# Side-chain replacements in a minibinder for a fungal methyltransferase

The target is a methyltransferase from Sordariomycetes, possibly a single domain of it.

Target sequence: MRYLFGSVADWPALFRQAHRACRPGGYVESFEASCVIDSDDGSVAPGSPMNEWGKVFHAAGKKFGRSFRVYEDELQRKGMEEAGFVDIEAWDFKCPLIPWPADPKLKEIGAFSRLALEQDVEGYVLFVWSQVMGWSPQQIHVYIAHLRKQLRDPHVHAFFRMRVVYGKKPETEEPEAGPAAAAAASASA

Starting binder: HDAIDFVFKLFSSFLAIAGLQLMAYKKDDKGNDPEGRKELSEALQEYAERYQSYRKEFREELKKSQ

Predicted starting complex, target first:
């Protein structure tokens, strides 16, 4: 079971629904991304167009009631724990935004990401920055020009952070003996 | 109003597709799992169709606002 990033208003309710739909002993998988464009080496510079992208989408999510902070606020793990899932495991990934990785498969994924963002960048910025930042068409055009330049710079080692969270519905539903209680009992020192 | 909803869905769908490709790559690296690969391939097809649908609607909304 996979969920779309940034389209959920009530993450705890979503995981409660998933828990209800899941068979005892069954598993649920949640795959989400951060909207923040990041780098490990500082090549996505503070104040650059890529660095501003996530900040504006975070503000847009808050303004329109659709959180883009699922990764940053760990809403997947928290939602699974609150719904009663156990054996919760998470894996973090870095998904390239542009084809800067040497690995051919990662380069290909980065090429897709650049295409997807760049081909619709006018619309993204026009609709979101205008309403969130109050920007004029001239300000939007300048931002897009600088962002396109950054998207084409192979020295910018940009990625989106992503997280997969996996949880099991207990064979028997015992809310008072949830995942935290089981983990605490085994870790007692 | 509806335009901002399409923007959010479009962005989420593009990240979902990129992420599913990354998961498929990681599973190939970790070993052969034909059932898992089939499920990922089906998910990719579904999200690709959603992405193209949202793109079409999004571009229509963009034209209206110009």
């Amino acid at each position: 079971m996979r969920y779309l990033f940034g389209s959920v208003a009530d993450w705890p309710a979503l995981f409660r629904q998933a828990h209800r739909a899941c068979r005892p002993g069954g598993y649920v998988e949640s795959f989400e991304a951060s909207c923040v464009i990041d780098s490990d080496d500082g090549s996505v510079a503070p104040g650059s167009p890529m660095n501003e992208w996530g900040k504006v989408f975070h503000a847009a999510g808050k303004k329109f009631g659709r959180s883009f902070r699922v990764y940053e606020d760990e809403l997947q793990r928290k939602g699974m724990e609150e719904a009663g899932f156990v054996d919760i495991e998470a894996w973090d990934f870095k998904c390239p935004l542009i084809p800067w990785p040497a690995d051919p498969k990662l380069k290909e994924i980065g090429a897709f990401s650049r295409l997807a963002l760049e081909q619709d960048v006018e619309g993204y910025v026009l609709f979101v920055w205008s309403q969130v930042m109050g920007w004029s068409p001239q300000q939007i055009h300048v931002y897009i020009a600088h962002l396109r330049k950054q998207l084409r710079d192979p020295h910018v080692h940009a990625f989106f952070r992503m997280r997969v969270v996996y949880g099991k519905k207990p064979e028997t539903e015992e809310p008072e003996a949830g995942p935290a209680a089981a983990a605490a009992a085994s870790a007692s020192a | 109003h509806d335009a901002i909803d399409f923007v959010f869905k479009l962005f989420s769908s593009f990240l979902a597709i990129a992420g599913l490709q990354l998961m498929a790559y990681k599973k190939d690296d970790k070993g052969n799992d034909p059932e898992g690969r089939k499920e990922l391939s089906e998910a990719l097809q579904e999200y690709a169709e959603r992405y193209q649908s949202y793109r079409k609607e999004f571009r229509e909304e963009l034209k209206k606002s110009q």

All structures and binding effects described here were computed, and none was measured.

## Along the first helix

In the presence of A18G, predicted binding appeared diminished relative to the starting binder, which served as the reference. The binder's Ala18 had rested against the target's Phe112, whereas glycine only grazed this ring and its neighbors. Losing the methyl group probably loosened the fit, and glycine also tends to destabilize helices.

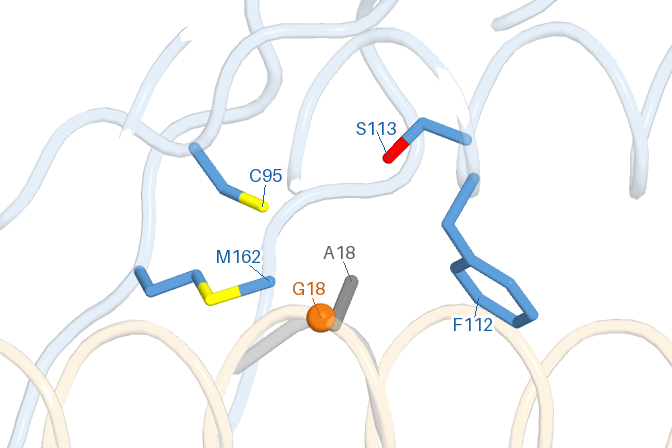
A18G near Cys95, Phe112 and Met162, with the old side chain gray, the new one orange and target residues blue. Throughout, dashed lines are the polar contacts of just the one model drawn; the text goes by what most predictions agree on, which may be fewer bonds.

Following F11V, the binder was expected to hold the target less tightly than the reference. Its Phe11 had filled a largely aromatic pocket formed by the target's Cys35, Trp53, Phe57, Phe68, Tyr124 and Phe160. Valine reached only Phe57 and Tyr124, suggesting that it was too small for the cavity.

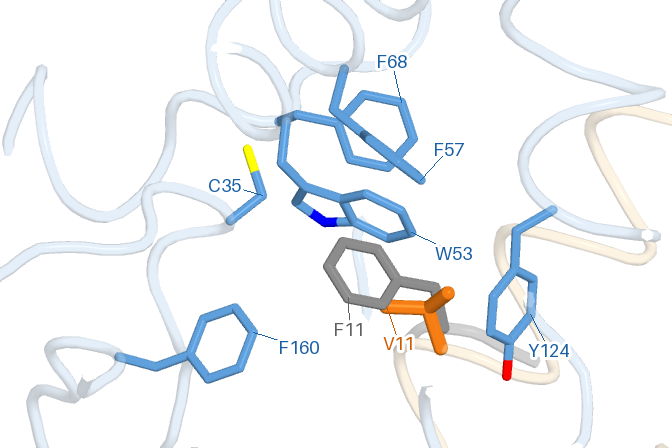
F11V among the target's Trp53, Phe57, Phe68, Tyr124 and Phe160.

L22R was a predicted setback. The binder's Leu22 had nestled among the target's Phe93, Cys95 and Ile109. Arginine exchanged Cys95 for Leu106 and hydrogen-bonded to the backbone of Lys94, but that bond apparently did not repay the cost of placing a charge in a nonpolar patch.

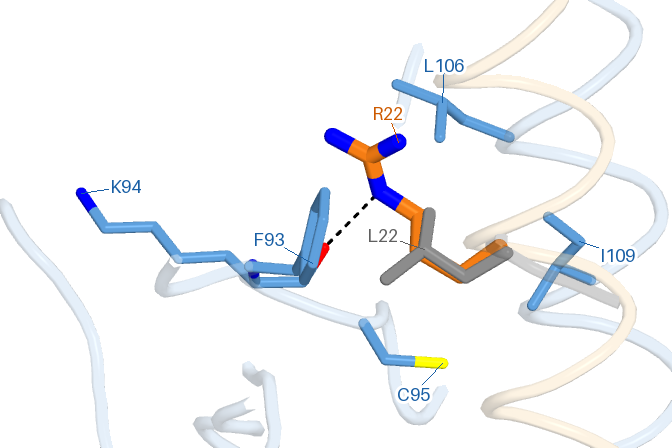
L22R with the target's Phe93, Lys94, Cys95, Leu106 and Ile109.

## The second helix

The design carrying Y51A was computed to be a large regression from the reference. The binder's Tyr51 had hydrogen-bonded to the target's Gln119. With alanine, the complex could not be modelled reliably, leaving it unclear whether the bond or the ring was missed more.

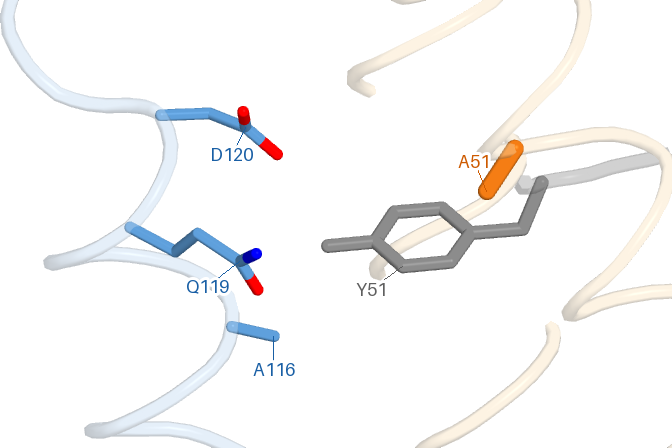
Y51A near the target's Ala116, Gln119 and Asp120.

With S65F, the modelled hold on the target was neither tighter nor looser. The binder's Ser65 had touched the target's Phe127, and phenylalanine added Leu126. An aromatic ring suited these nonpolar neighbors, but the extra contact was evidently too little to matter, and serine stayed.

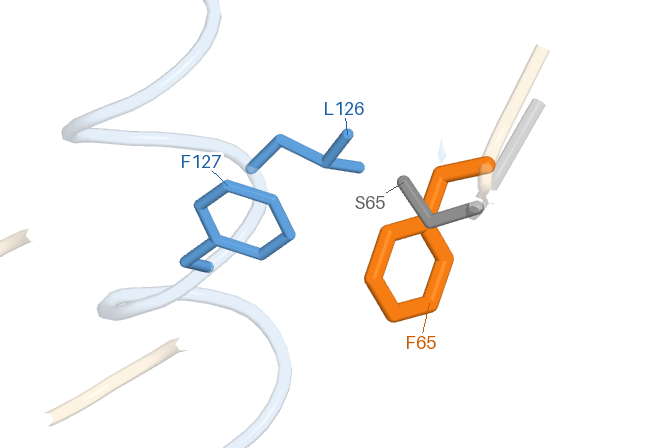
S65F beside the target's Leu126 and Phe127.

## The end of the first helix

The Y25L variant roughly kept its predicted affinity. The binder's Tyr25 had hydrogen-bonded to the target's Asp103 while lying against Lys105 and Leu106. Leucine retained only the latter two, suggesting that the bond contributed little. The reference kept tyrosine.

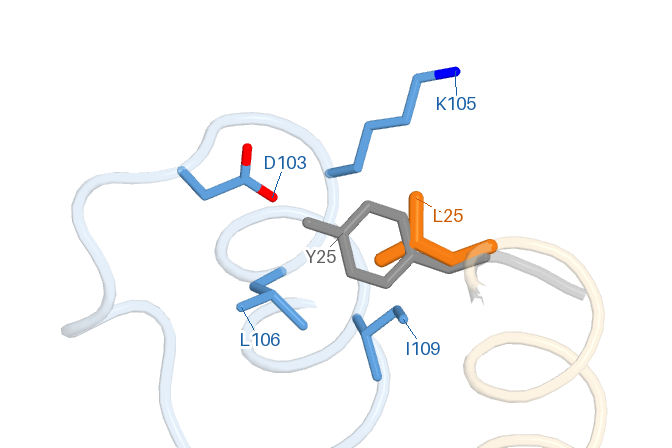
Y25L with the target's Asp103, Lys105 and Leu106.

In the presence of Q21M, predicted binding appeared enhanced. The binder's Gln21 had met only the target's Ile109, while methionine also reached Phe112. A flexible, nonpolar chain probably covered this hydrophobic surface better than an amide did. Elsewhere, the binder's Val7 gained contact with the target's Val128, while its Leu15 lost Met162 and its Tyr47 lost a hydrogen bond to the Arg2 backbone. This design became the reference.

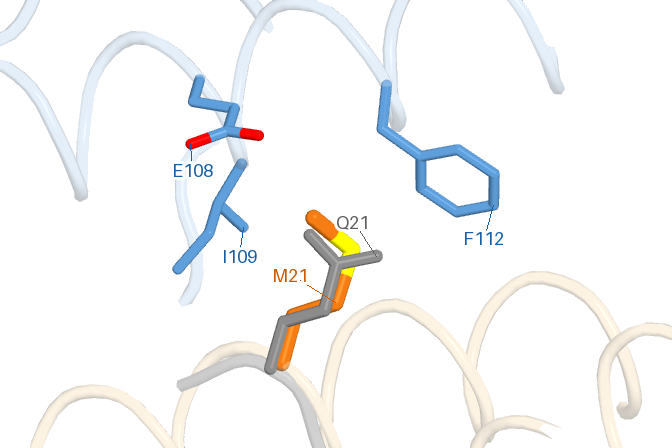
Q21M beside the target's Glu108, Ile109 and Phe112.

## Around the binder's termini

Following S65W, the binder was expected to grip the target more tightly. Where serine had touched only the target's Phe127, tryptophan spanned Leu126, Phe127 and Gln131. Phenylalanine had not reached Gln131 in the earlier design, so the broader indole ring may explain the difference. The binder's Leu15 also regained the target's Met162, although its Phe8 lost Phe64. The new reference carried both Q21M and S65W.

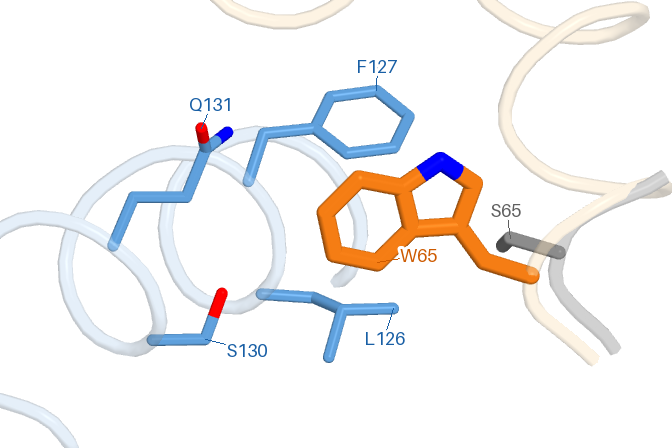
S65W with the target's Leu126, Phe127, Ser130 and Gln131.

A3M was likely a wash, according to the prediction. Alanine and methionine at this binder position both leaned on the target's Phe127, so the longer chain found no new partner. Gains and losses elsewhere seemed to cancel, and alanine was retained.

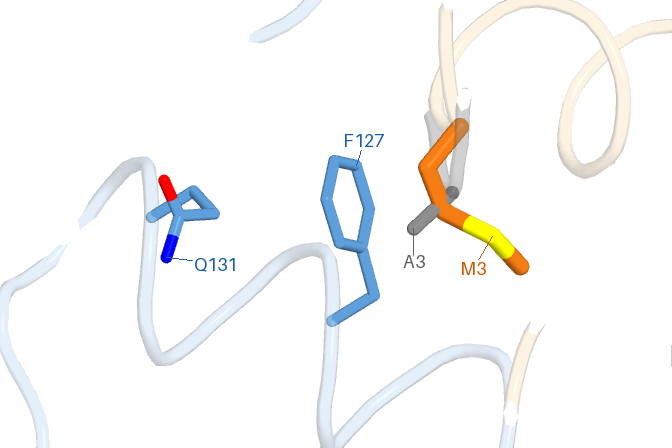
A3M near the target's Phe127 and Gln131.

The design carrying D5E showed essentially no computed change from the reference. Both the binder's Asp5 and the glutamate formed a salt bridge with the target's Arg66, a pairing that apparently tolerated an extra methylene. Aspartate remained.

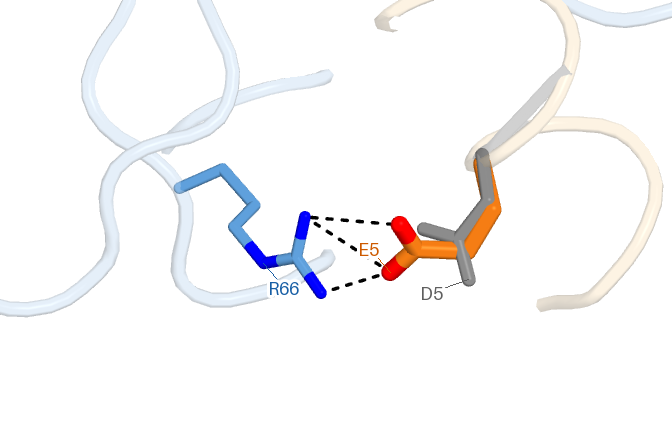
D5E opposite the target's Arg66.

## The middle of the first helix

With F14R, the modelled hold on the target was far looser. The binder's Phe14 had sat among the target's Ser113, Ala116, Leu117 and Phe160. Arginine yielded no trustworthy model of the complex, plausibly because this mostly nonpolar pocket offered nothing to offset a buried charge.

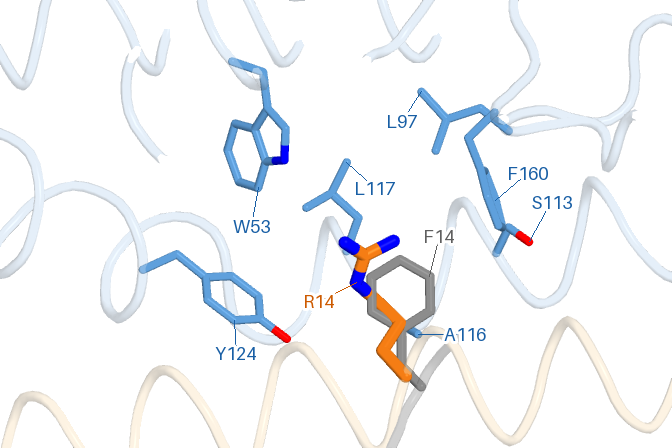
F14R among the target's Ser113, Ala116, Leu117 and Phe160.

The K9R variant kept about the same predicted affinity. Neither the binder's Lys9 nor the arginine made lasting contact with the target, and the replacement preserved both charge and a good tendency to form helix. It was not carried forward.

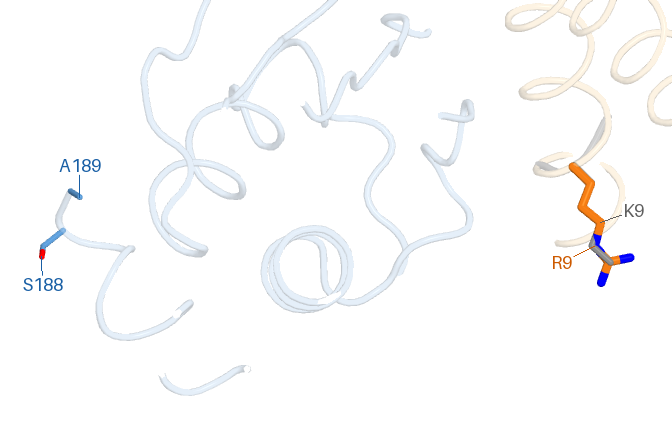
K9R with the target's Ser188 and Ala189.

In the presence of K9G, predicted binding appeared diminished. Like lysine, glycine had no consistent target partner, so contacts did not explain the result. Since arginine was tolerated, glycine's flexibility may have weakened the helix that presents the binder's Phe8 and Phe11.

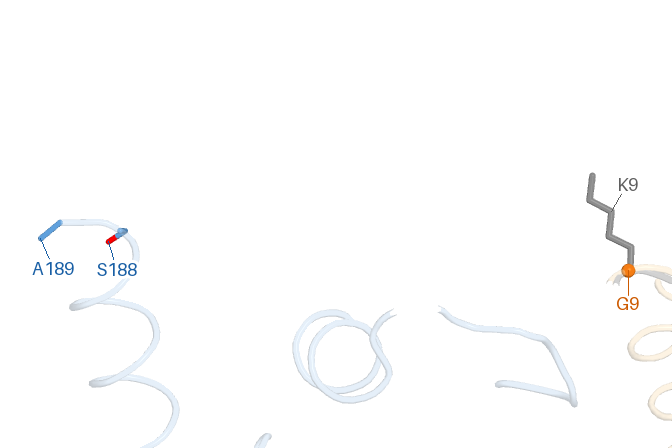
K9G with the target's Ser188 and Ala189.

## The second helix and the interface edge

Following Y51K, the binder was expected to hold the target much less tightly. Lysine kept tyrosine's hydrogen bond to the target's Gln119 and added a salt bridge with Asp120, while the binder's Arg55 lost its packing against both. Together with Y51A, this suggested that a hydrogen bond was not enough. Tyrosine's ring may have braced this part of the binder, though the contacts did not establish that.

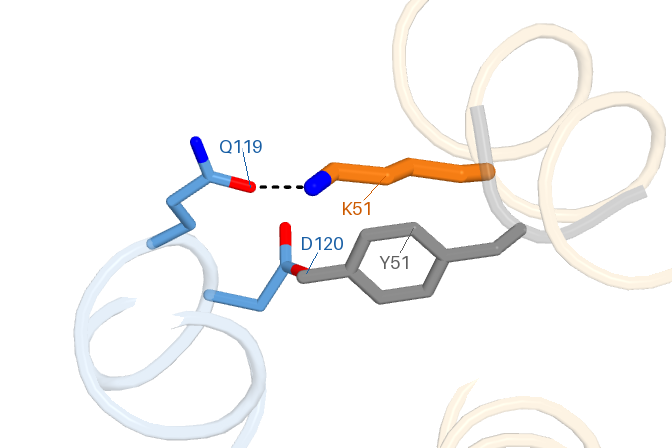
Y51K near the target's Gln119 and Asp120, with the old binder superimposed on the new pose.

Y47A came out as a likely wash in the prediction. In the reference, the binder's Tyr47 only brushed the target's Arg2, Ser186 and Ala187, and alanine made no persistent contact. This peripheral tyrosine seemed dispensable, but stayed in the reference.

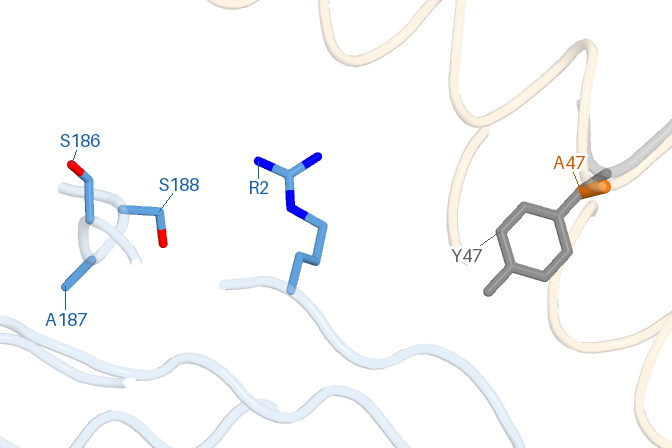
Y47A near the target's Arg2, Ser186 and Ala187.

The design carrying S12W was computed to be about level with the reference. The binder's Ser12 had hydrogen-bonded to the backbone of the target's Phe5. Tryptophan instead lay against Gly6, Ser7, Ala33 and Phe68. The added packing may simply have balanced the lost bond, and serine was kept.

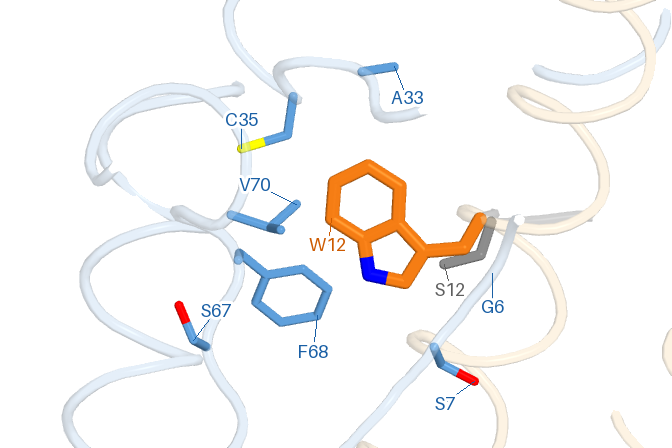
S12W with the target's Gly6, Ser7, Ala33 and Phe68.

## What the target wants from a binder

The best design combined Q21M and S65W. It was predicted to bind far better than the starting binder, with a confidently modelled interface.

Final binder: HDAIDFVFKLFSSFLAIAGLMLMAYKKDDKGNDPEGRKELSEALQEYAERYQSYRKEFREELKKWQ

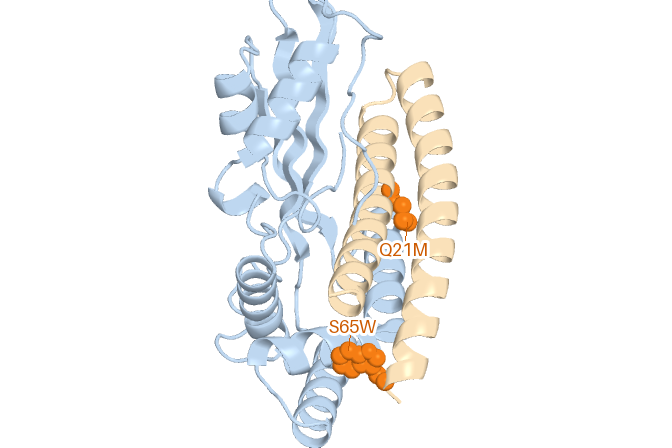
The final complex, with the target pale blue, the binder pale orange and the side chains that differ from the start as orange spheres.

The predictions favored a hydrophobic face on the binder's first helix: aromatic Phe11 and Phe14 in the pockets, Ala18 against the target's Phe112, and nonpolar Met21 and Leu22 around its Ile109. On the second helix, they favored Tyr51 beside the target's Gln119 and a broad Trp65 ring across its Leu126, Phe127 and Gln131. The binder's Phe8, Leu15, Arg55 and Phe58 also made substantial contacts but were never varied.

Binder positions 3, 5, 12, 25 and 47 tolerated the replacements tried, without predicted gain. The predictions argued against shrinking Phe11, placing arginine at 14 or 22, exchanging Tyr51 for alanine or lysine, and putting glycine in the first helix, even away from the target. Overall, they favored wider coverage of nonpolar surface at the edges, with the core left intact.